Improving a minibinder against a bacterial ribonuclease domain

The target is a ribonuclease domain-containing protein from Gammaproteobacteria, possibly just one domain of it: AARAAGSDQRDGLPGFLPAEARQTIALIQHGGPFPHRQDGTTFGNREQRLPQRPRGYYREYTVDTPGASNRGARRIITGGDPPQAWYYTDDHYDSFRSFTVPAPGERP

The starting design is a minibinder of 94 residues: QPITLDEAIQILRSIRFKGDNARTAQQIIQFLQRAKNGQLSNEQIRRRSFRQLYKLRDLSEAIEDSIGVTEEQVEQFIRDVERAIEEQRRRQQQ

In silico complex, binder last:
Amino acid sequence: AARAAGSDQRDGLPGFLPAEARQTIALIQHGGPFPHRQDGTTFGNREQRLPQRPRGYYREYTVDTPGASNRGARRIITGGDPPQAWYYTDDHYDSFRSFTVPAPGERP
Amino acid sequence: QPITLDEAIQILRSIRFKGDNARTAQQIIQFLQRAKNGQLSNEQIRRRSFRQLYKLRDLSEAIEDSIGVTEEQVEQFIRDVERAIEEQRRRQQQ
């Protein structure tokens, strides 16, 4: 069908993001608090699947996987501080899709 | 003293992981054993090692809970494993 199940794009975020990713984005823009101690730590990009940047440029955050007993495979990676680049993976860092995030606060 | 790959394997085997964590731990152990035994090329170690370290980091809470160590101690263990993997790779390249 033309209206695929998934996302509400009225918030300016792409349809491939699950609702849990939208929640994580809000936490990142708010500065936390985050549910996992790994959230907000440096992502090294050691497999070079993202553009090459100095160490410390990328940070990673857990995106909840409903029903999982562990952190699952979903992550958001940000680049820059404040974040200027955004990437999503649902396969545990094997591939990433880039996206943009609108400035916070319009029509709260 | 930095730990060896054999010591890392022994620590992981001493922990009874449950569910999906058990599968993840076994994947990591198998990788470390093959690397330790010279059964992986430098390219295989390079390509696969960061993925295994990501998996090991996902086990952090289970490791802390099972053997009663701190978050800092688990982070140090992960870095020690990374160093051991890199040392194996460098020795194979010489």

The site consists mostly of loops and is rich in charge. The target presents Arg37, Arg46, Arg49, Arg71 and Arg75 alongside the acidic Glu47, Glu60 and Asp94, with rings supplied by Phe43, His92 and Tyr93 and polar groups by Gln38, Thr41 and Thr42. The binder meets this surface mainly with helix 3, assisted by helix 4.

All structures and binding effects described here come from calculation, not experiment. Each mutant makes two substitutions in the binder and is compared with the running best, which at first is the starting design.

1. Arg57→His and Glu82→Trp alter both contacting helices. Arg57, in helix 3, lies against target Gln38 and hydrogen bonds to it through the binder's backbone, while Glu82, in helix 4, forms a salt bridge with target Arg46. The mutant is predicted to bind far worse. No reliable bound structure emerges, so one can only infer that histidine's shorter reach or the loss of the acid is costly.

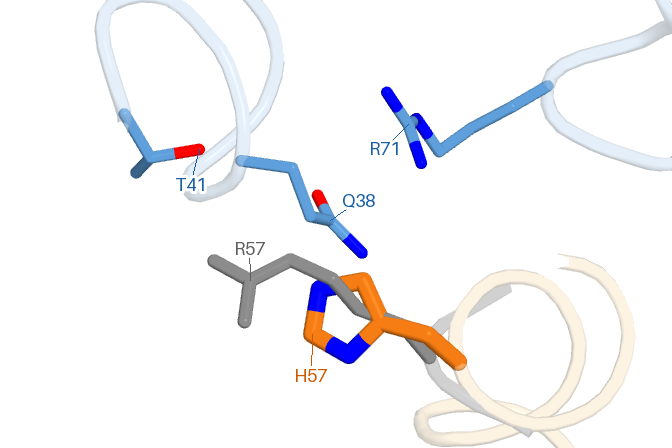
Arg57→His is shown with target Gln38, Thr41 and Arg71, with the old side chain gray, the new one orange and target residues blue, as in every close-up. Here and below, any dashes link polar atoms that lie close in one sampled model; the text counts only contacts that most of the models share.

2. Phe50→Tyr is paired with Asp58→Trp, both in helix 3. Phe50 rests against target Arg46 and Glu47, and Asp58 forms salt bridges with target Arg71 and Arg75 and a hydrogen bond with His92. This is a much poorer predicted binder, and its placement on the target is uncertain. Tryptophan cannot offset the charge of two arginines, which makes it a plausible cause, though the added hydroxyl at position 50 may contribute.

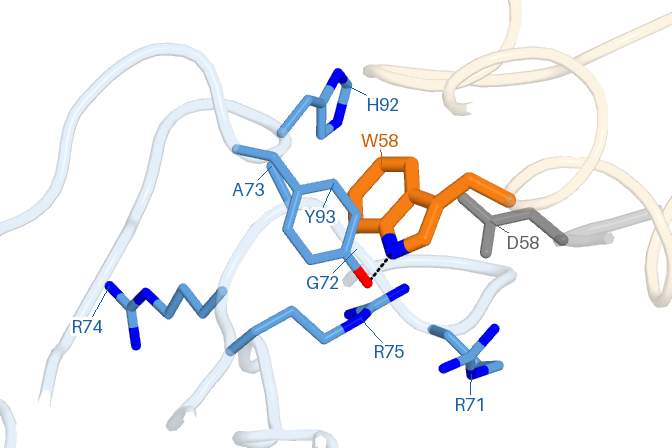
Asp58→Trp is shown with target Arg71, Arg75, His92 and their neighbours.

3. Asp58→Glu lengthens the acid that bridges target Arg71 and Arg75, and Glu61→Leu replaces a helix 3 residue that only grazes target Arg37 and Gln38. The pair is expected to hurt greatly. Without a dependable model of the complex, two explanations remain open: the arginines may need the carboxylate exactly where aspartate holds it, or a negative charge near target Arg37 may matter more than its light contact suggests.

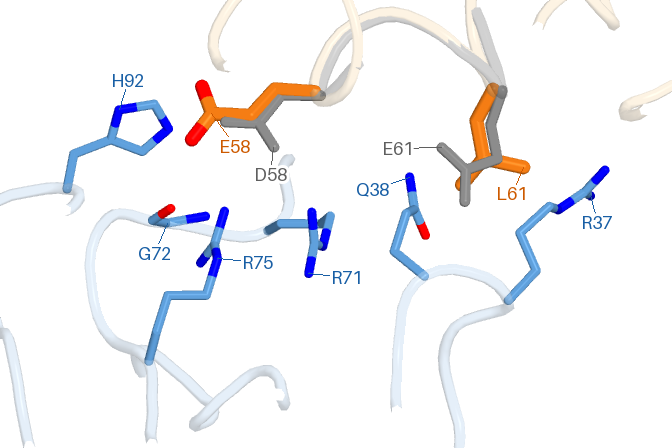
Asp58→Glu and Glu61→Leu are overlaid on the earlier design's pose, near target Arg37, Gln38, Arg71, Arg75 and His92.

4. Tyr54→Arg and Arg57→Lys fall on neighbouring turns of helix 3. Tyr54 sits against the rings of target Phe43 and Tyr93, and Arg57 against target Gln38. The combination is predicted to be strongly deleterious, and the binder finds no well-defined position. Exchanging an aromatic ring for a flexible, charged chain may spoil the packing, but the two effects cannot be separated here.

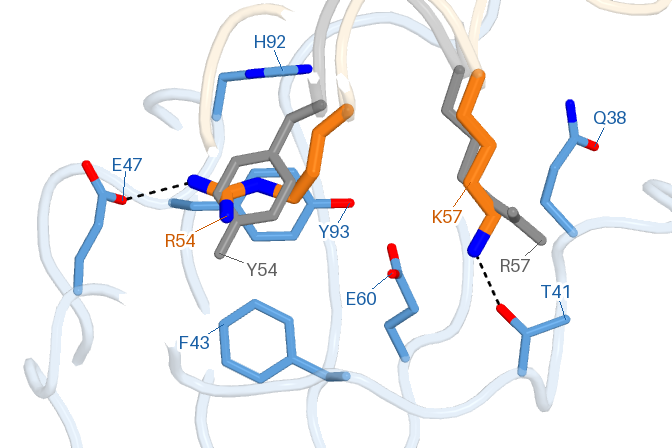
Tyr54→Arg and Arg57→Lys are shown with target residues including Gln38, Phe43, Glu60 and Tyr93.

5. Asp58→Leu and Glu61→Tyr replace the acid paired with target Arg71 and Arg75 and the acid skimming target Arg37 and Gln38. Predicted binding is far worse, with no trustworthy arrangement to inspect. Leucine branches like aspartate but has no charge, so the likely penalty is a pair of target arginines left without a partner, perhaps compounded by losing the second acid.

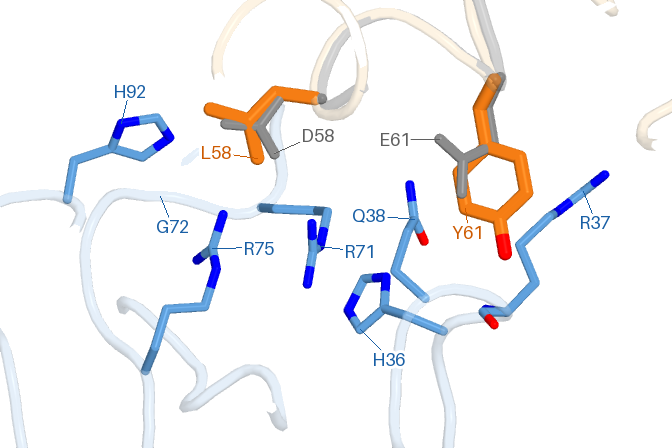
Asp58→Leu and Glu61→Tyr are overlaid on the earlier design's pose, near target Arg37, Gln38, Arg71, Arg75 and His92.

6. Phe50→His changes the ring beside target Arg46 and Glu47, and Glu64→Leu replaces the helix 3 acid that forms a salt bridge with target Arg37. The result is a far poorer predicted binder, so the starting design remains the running best. The new contacts cannot be assigned with confidence. Leucine cannot keep the salt bridge, and histidine may also fit its position poorly.

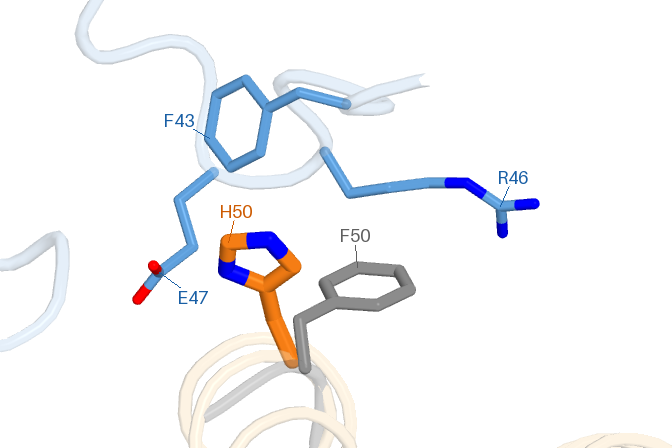
Phe50→His is overlaid on the earlier design's pose, beside target Phe43, Arg46 and Glu47.

7. Phe50→Ala removes the ring lying against target Arg46 and Glu47, and Arg57→Lys changes the basic residue at target Gln38. This mutant is predicted to bind far better and becomes the running best. Ala50 still touches both partners. Lys57 keeps the Gln38 contacts and adds a salt bridge to target Glu60, plus hydrogen bonds to target Thr41 and the backbone of Thr42. Elsewhere, binder Arg51 trades target Asp94 for Glu47 and His92, and binder Asp20 hydrogen bonds to target Asn70. Lysine's compact amino group probably suits this polar cluster, and less bulk at position 50 may let the helix settle, though neither substitution is tested alone. Since mutant 4 also contains Lys57, lysine alone is unlikely to explain that result.

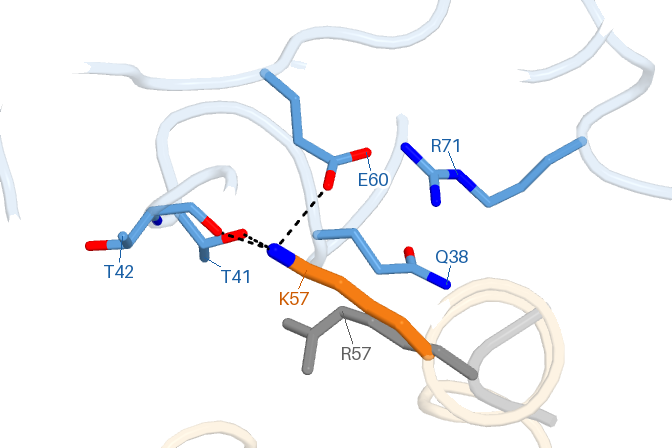
Arg57→Lys is shown with target Gln38, Thr41, Thr42, Glu60 and Arg71.

8. Arg51→Lys in helix 3 is combined with Glu71→Phe in helix 4. Arg51 has a salt bridge to target Glu47 and hydrogen bonds to His92, while binder Glu71 leans on target Arg37. The pair is predicted to be beneficial, and both substitutions are carried forward. Lys51 gives up His92 but bridges both target Glu47 and Asp94, despite the like charge of target Arg49 nearby. Phe71 covers target Arg37 and Gln38. The double salt bridge and broader packing may outweigh the losses, which include links from binder Asp20 to target Asn70 and from binder Asp65 to target Arg37.

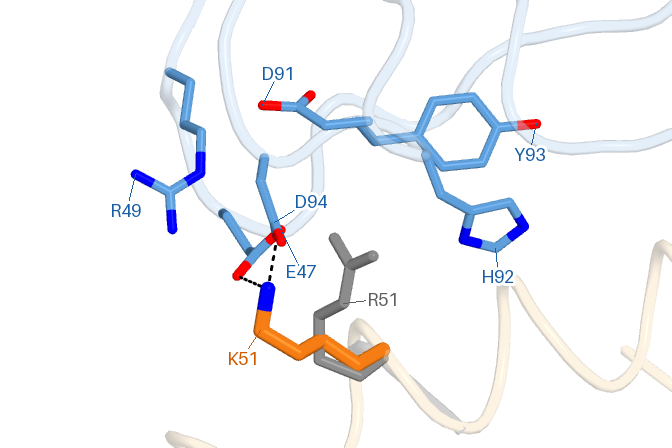
Arg51→Lys is shown with target residues including Glu47, Arg49, His92 and Asp94.

9. Phe71→Tyr adds a hydroxyl to the ring on target Arg37 and Gln38, and Glu75→His changes a helix 4 residue that just reaches target Thr41. The mutant is predicted to bind worse. Tyr71 retains only Arg37, binder Glu61 also stops packing against Gln38, and His75 merely brushes target Arg55. The hydroxyl may shift the ring and loosen the fit around target Gln38, although losing the acid at position 75 could also count.

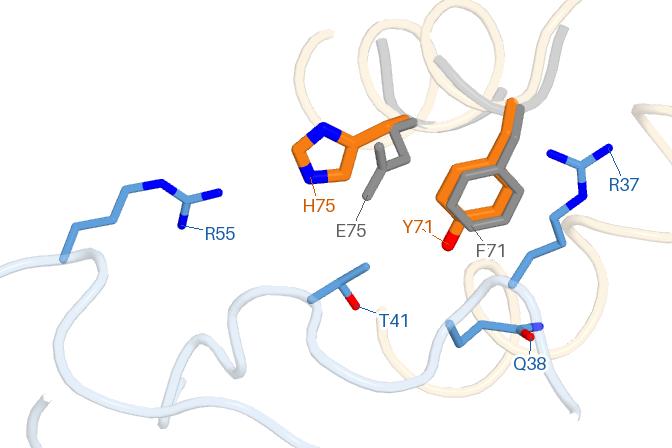
Phe71→Tyr and Glu75→His are shown with target Arg37, Gln38, Thr41 and Arg55.

10. Asn21→Gln extends a helix 2 residue in faint contact with target Asn70, and Ala50→Asn puts an amide where a methyl group meets target Arg46 and Glu47. The change is predicted to be roughly neutral and is not kept. Gln21 makes no lasting contact, Asn50 touches the same partners as alanine, and binder Glu61 loses its packing against target Gln38. Position 50 seems to tolerate a modest polar side chain.

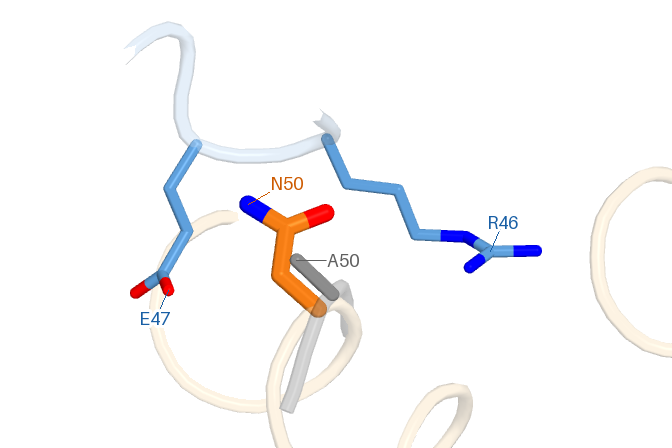
Ala50→Asn is shown with target Arg46 and Glu47.

11. Tyr54→Arg comes with Lys57→Asn. In the running best, Tyr54 nestles against target Phe43, Arg46 and Tyr93 and hydrogen bonds to the Arg46 backbone, while Lys57 engages target Gln38, Thr41, Thr42 and Glu60. These substitutions are expected to hurt severely. Arg54 still touches both rings and pairs with target Glu47, which binder Lys51 relinquishes. Asn57 keeps only its backbone hydrogen bond to Gln38. The new salt bridge thus appears simply to displace an old one, and asparagine lacks the reach and charge of lysine.

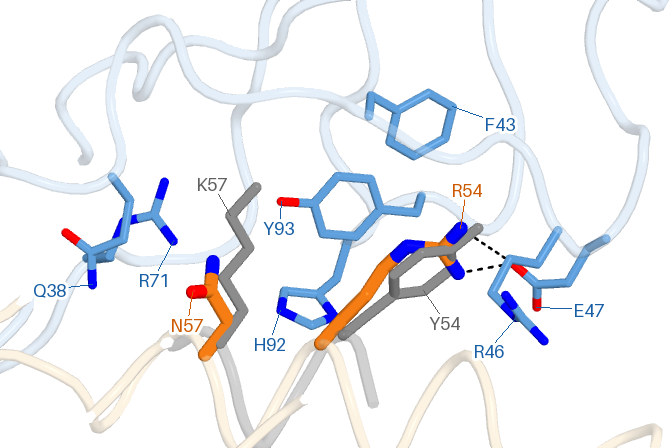
Tyr54→Arg and Lys57→Asn are shown with target residues including Gln38, Phe43, Glu47 and Tyr93.

12. Tyr54→Lys replaces the ring among target Phe43, Arg46 and Tyr93, and Lys57→Arg restores the original residue at the position bonded to target Thr41, Thr42 and Glu60. The mutant is a much poorer predicted binder, with no convincing bound arrangement. A reasonable inference is that it sacrifices both the aromatic packing and a polar network that arginine does not make in the starting design.

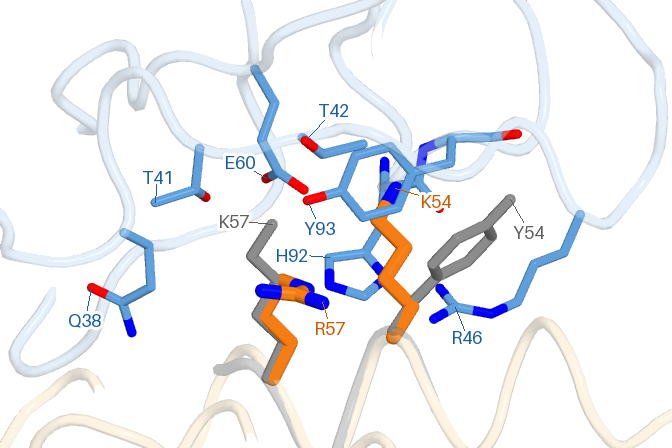
Tyr54→Lys and Lys57→Arg are overlaid on the earlier design's pose, near target Gln38, Thr41, Arg46, Glu60 and Tyr93.

13. Tyr54→Gln and Glu75→Gln put neutral amides in place of the ring contacting target Phe43, Arg46 and Tyr93 and the acid grazing target Thr41. The effect is predicted to be strongly deleterious. Gln54 touches and hydrogen bonds to Tyr93 but loses the other two partners, binder Lys51 leaves target Glu47 and bonds to His92, and Gln75 has no stable contact. Because position 75 is peripheral, the missing ring is the likelier cause.

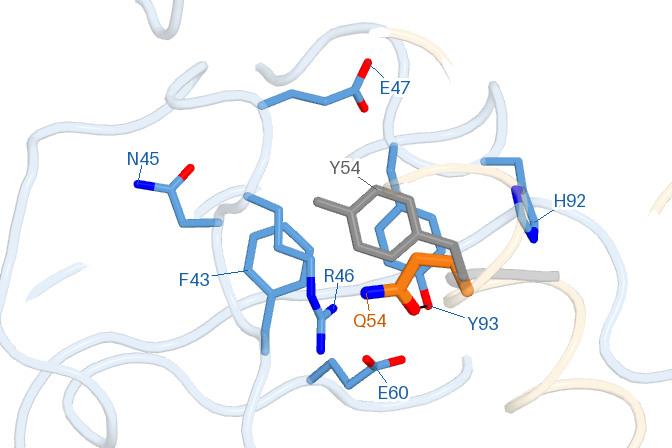
Tyr54→Gln is shown with target residues including Phe43, Arg46, Glu47 and Tyr93.

14. Lys55→Tyr changes a helix 3 residue at the edge of target His92, and Glu75→Asn changes the residue lightly touching target Thr41. Predicted binding is about the same, and the running best stands. Tyr55 now lies against His92, while Asn75 has no consistent partner. An extra contact evidently need not bring a gain. Unless the two effects cancel, the acid at position 75 is dispensable, which points further toward positions 71 and 54 in mutants 9 and 13.

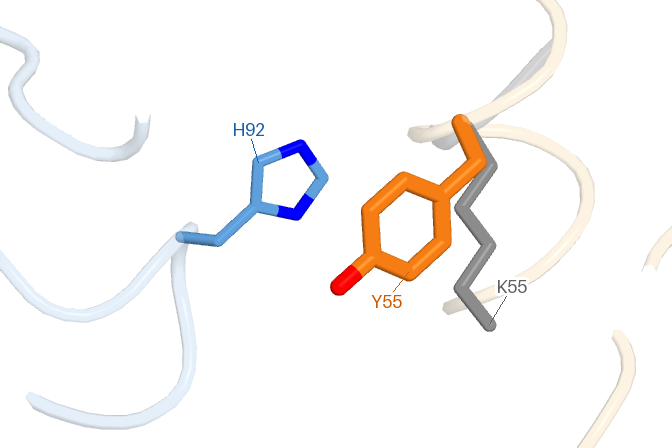
Lys55→Tyr is shown with target His92.

15. Ala50→His places a ring at the contact with target Arg46 and Glu47, and Phe71→Glu returns the original acid to the position covering target Arg37 and Gln38. This mutant is predicted to bind far worse. His50 keeps both partners, but binder Lys51 loses its salt bridge to Glu47, and binder Glu71 only skims target Arg37 and Thr41. Binder Ser60 swaps packing for a hydrogen bond at target Gln38, and binder Asp65 regains target Arg37, apparently without compensating. Bulk at position 50 may disturb the adjacent lysine, adding to the loss of the phenyl ring.

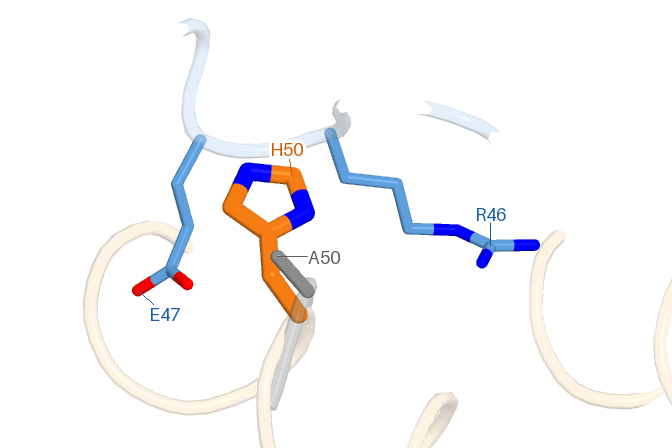
Ala50→His is shown with target Arg46 and Glu47.

16. Tyr54→Asn and Glu61→Asp shorten two side chains. Tyr54 contacts target Phe43, Arg46 and Tyr93, and Glu61 by now lies along target Arg37 and Gln38, with a hydrogen bond to the Arg37 backbone. The pair is expected to hurt. Asn54 reaches only Tyr93, and Asp61 hardly meets either partner. Both seem too short for their roles, even though binder Phe71 and Glu82 gain packing against target Thr41 and Arg46, respectively.

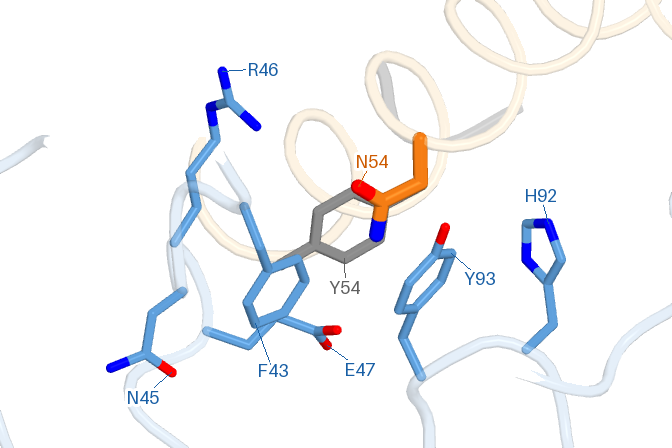
Tyr54→Asn is shown with target residues including Phe43, Arg46, His92 and Tyr93.

The best design overall is mutant 8, which carries Phe50→Ala, Arg51→Lys, Arg57→Lys and Glu71→Phe. It has a confidently modelled interface and is predicted to bind far better than the starting design.

Its sequence is: QPITLDEAIQILRSIRFKGDNARTAQQIIQFLQRAKNGQLSNEQIRRRSAKQLYKLKDLSEAIEDSIGVTFEQVEQFIRDVERAIEEQRRRQQQ

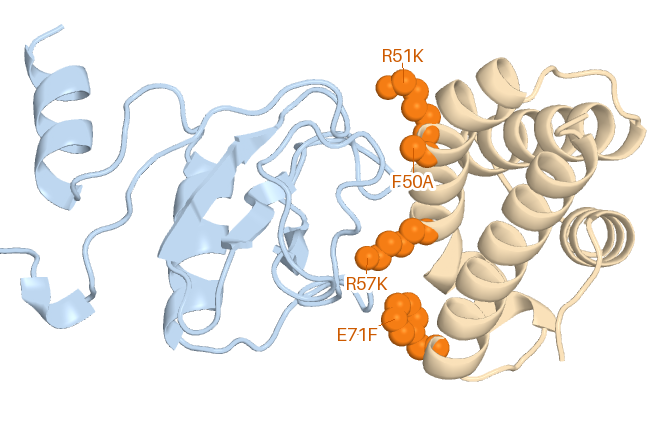
The final complex is shown with the target pale blue, the binder pale orange and the side chains that differ from the start as orange spheres.

Against this target, the predictions favor a helix 3 that surrounds one aromatic contact with well-placed charges, although paired substitutions make each position's preference an inference. Binder position 54 is best served by tyrosine, lying against target Phe43, Arg46 and Tyr93. Position 57 favors lysine for target Glu60, Thr41 and Thr42, and position 58 favors aspartate for target Arg71, Arg75 and His92.

At one end of this core, the predictions favor a small residue such as alanine or asparagine at position 50, next to a lysine at 51 that reaches target Glu47 and Asp94. At the other, they favor glutamate at 61 and phenylalanine at 71 over target Arg37 and Gln38. Binder Glu64 and Glu82 add salt bridges to target Arg37 and Arg46, while positions 21, 55 and 75 appear tolerant. The changes to avoid are trading the ring at 54 for a charged or amide side chain, replacing the lysine at 57, putting a ring at 50, and removing or resizing the acids that face the target's arginines.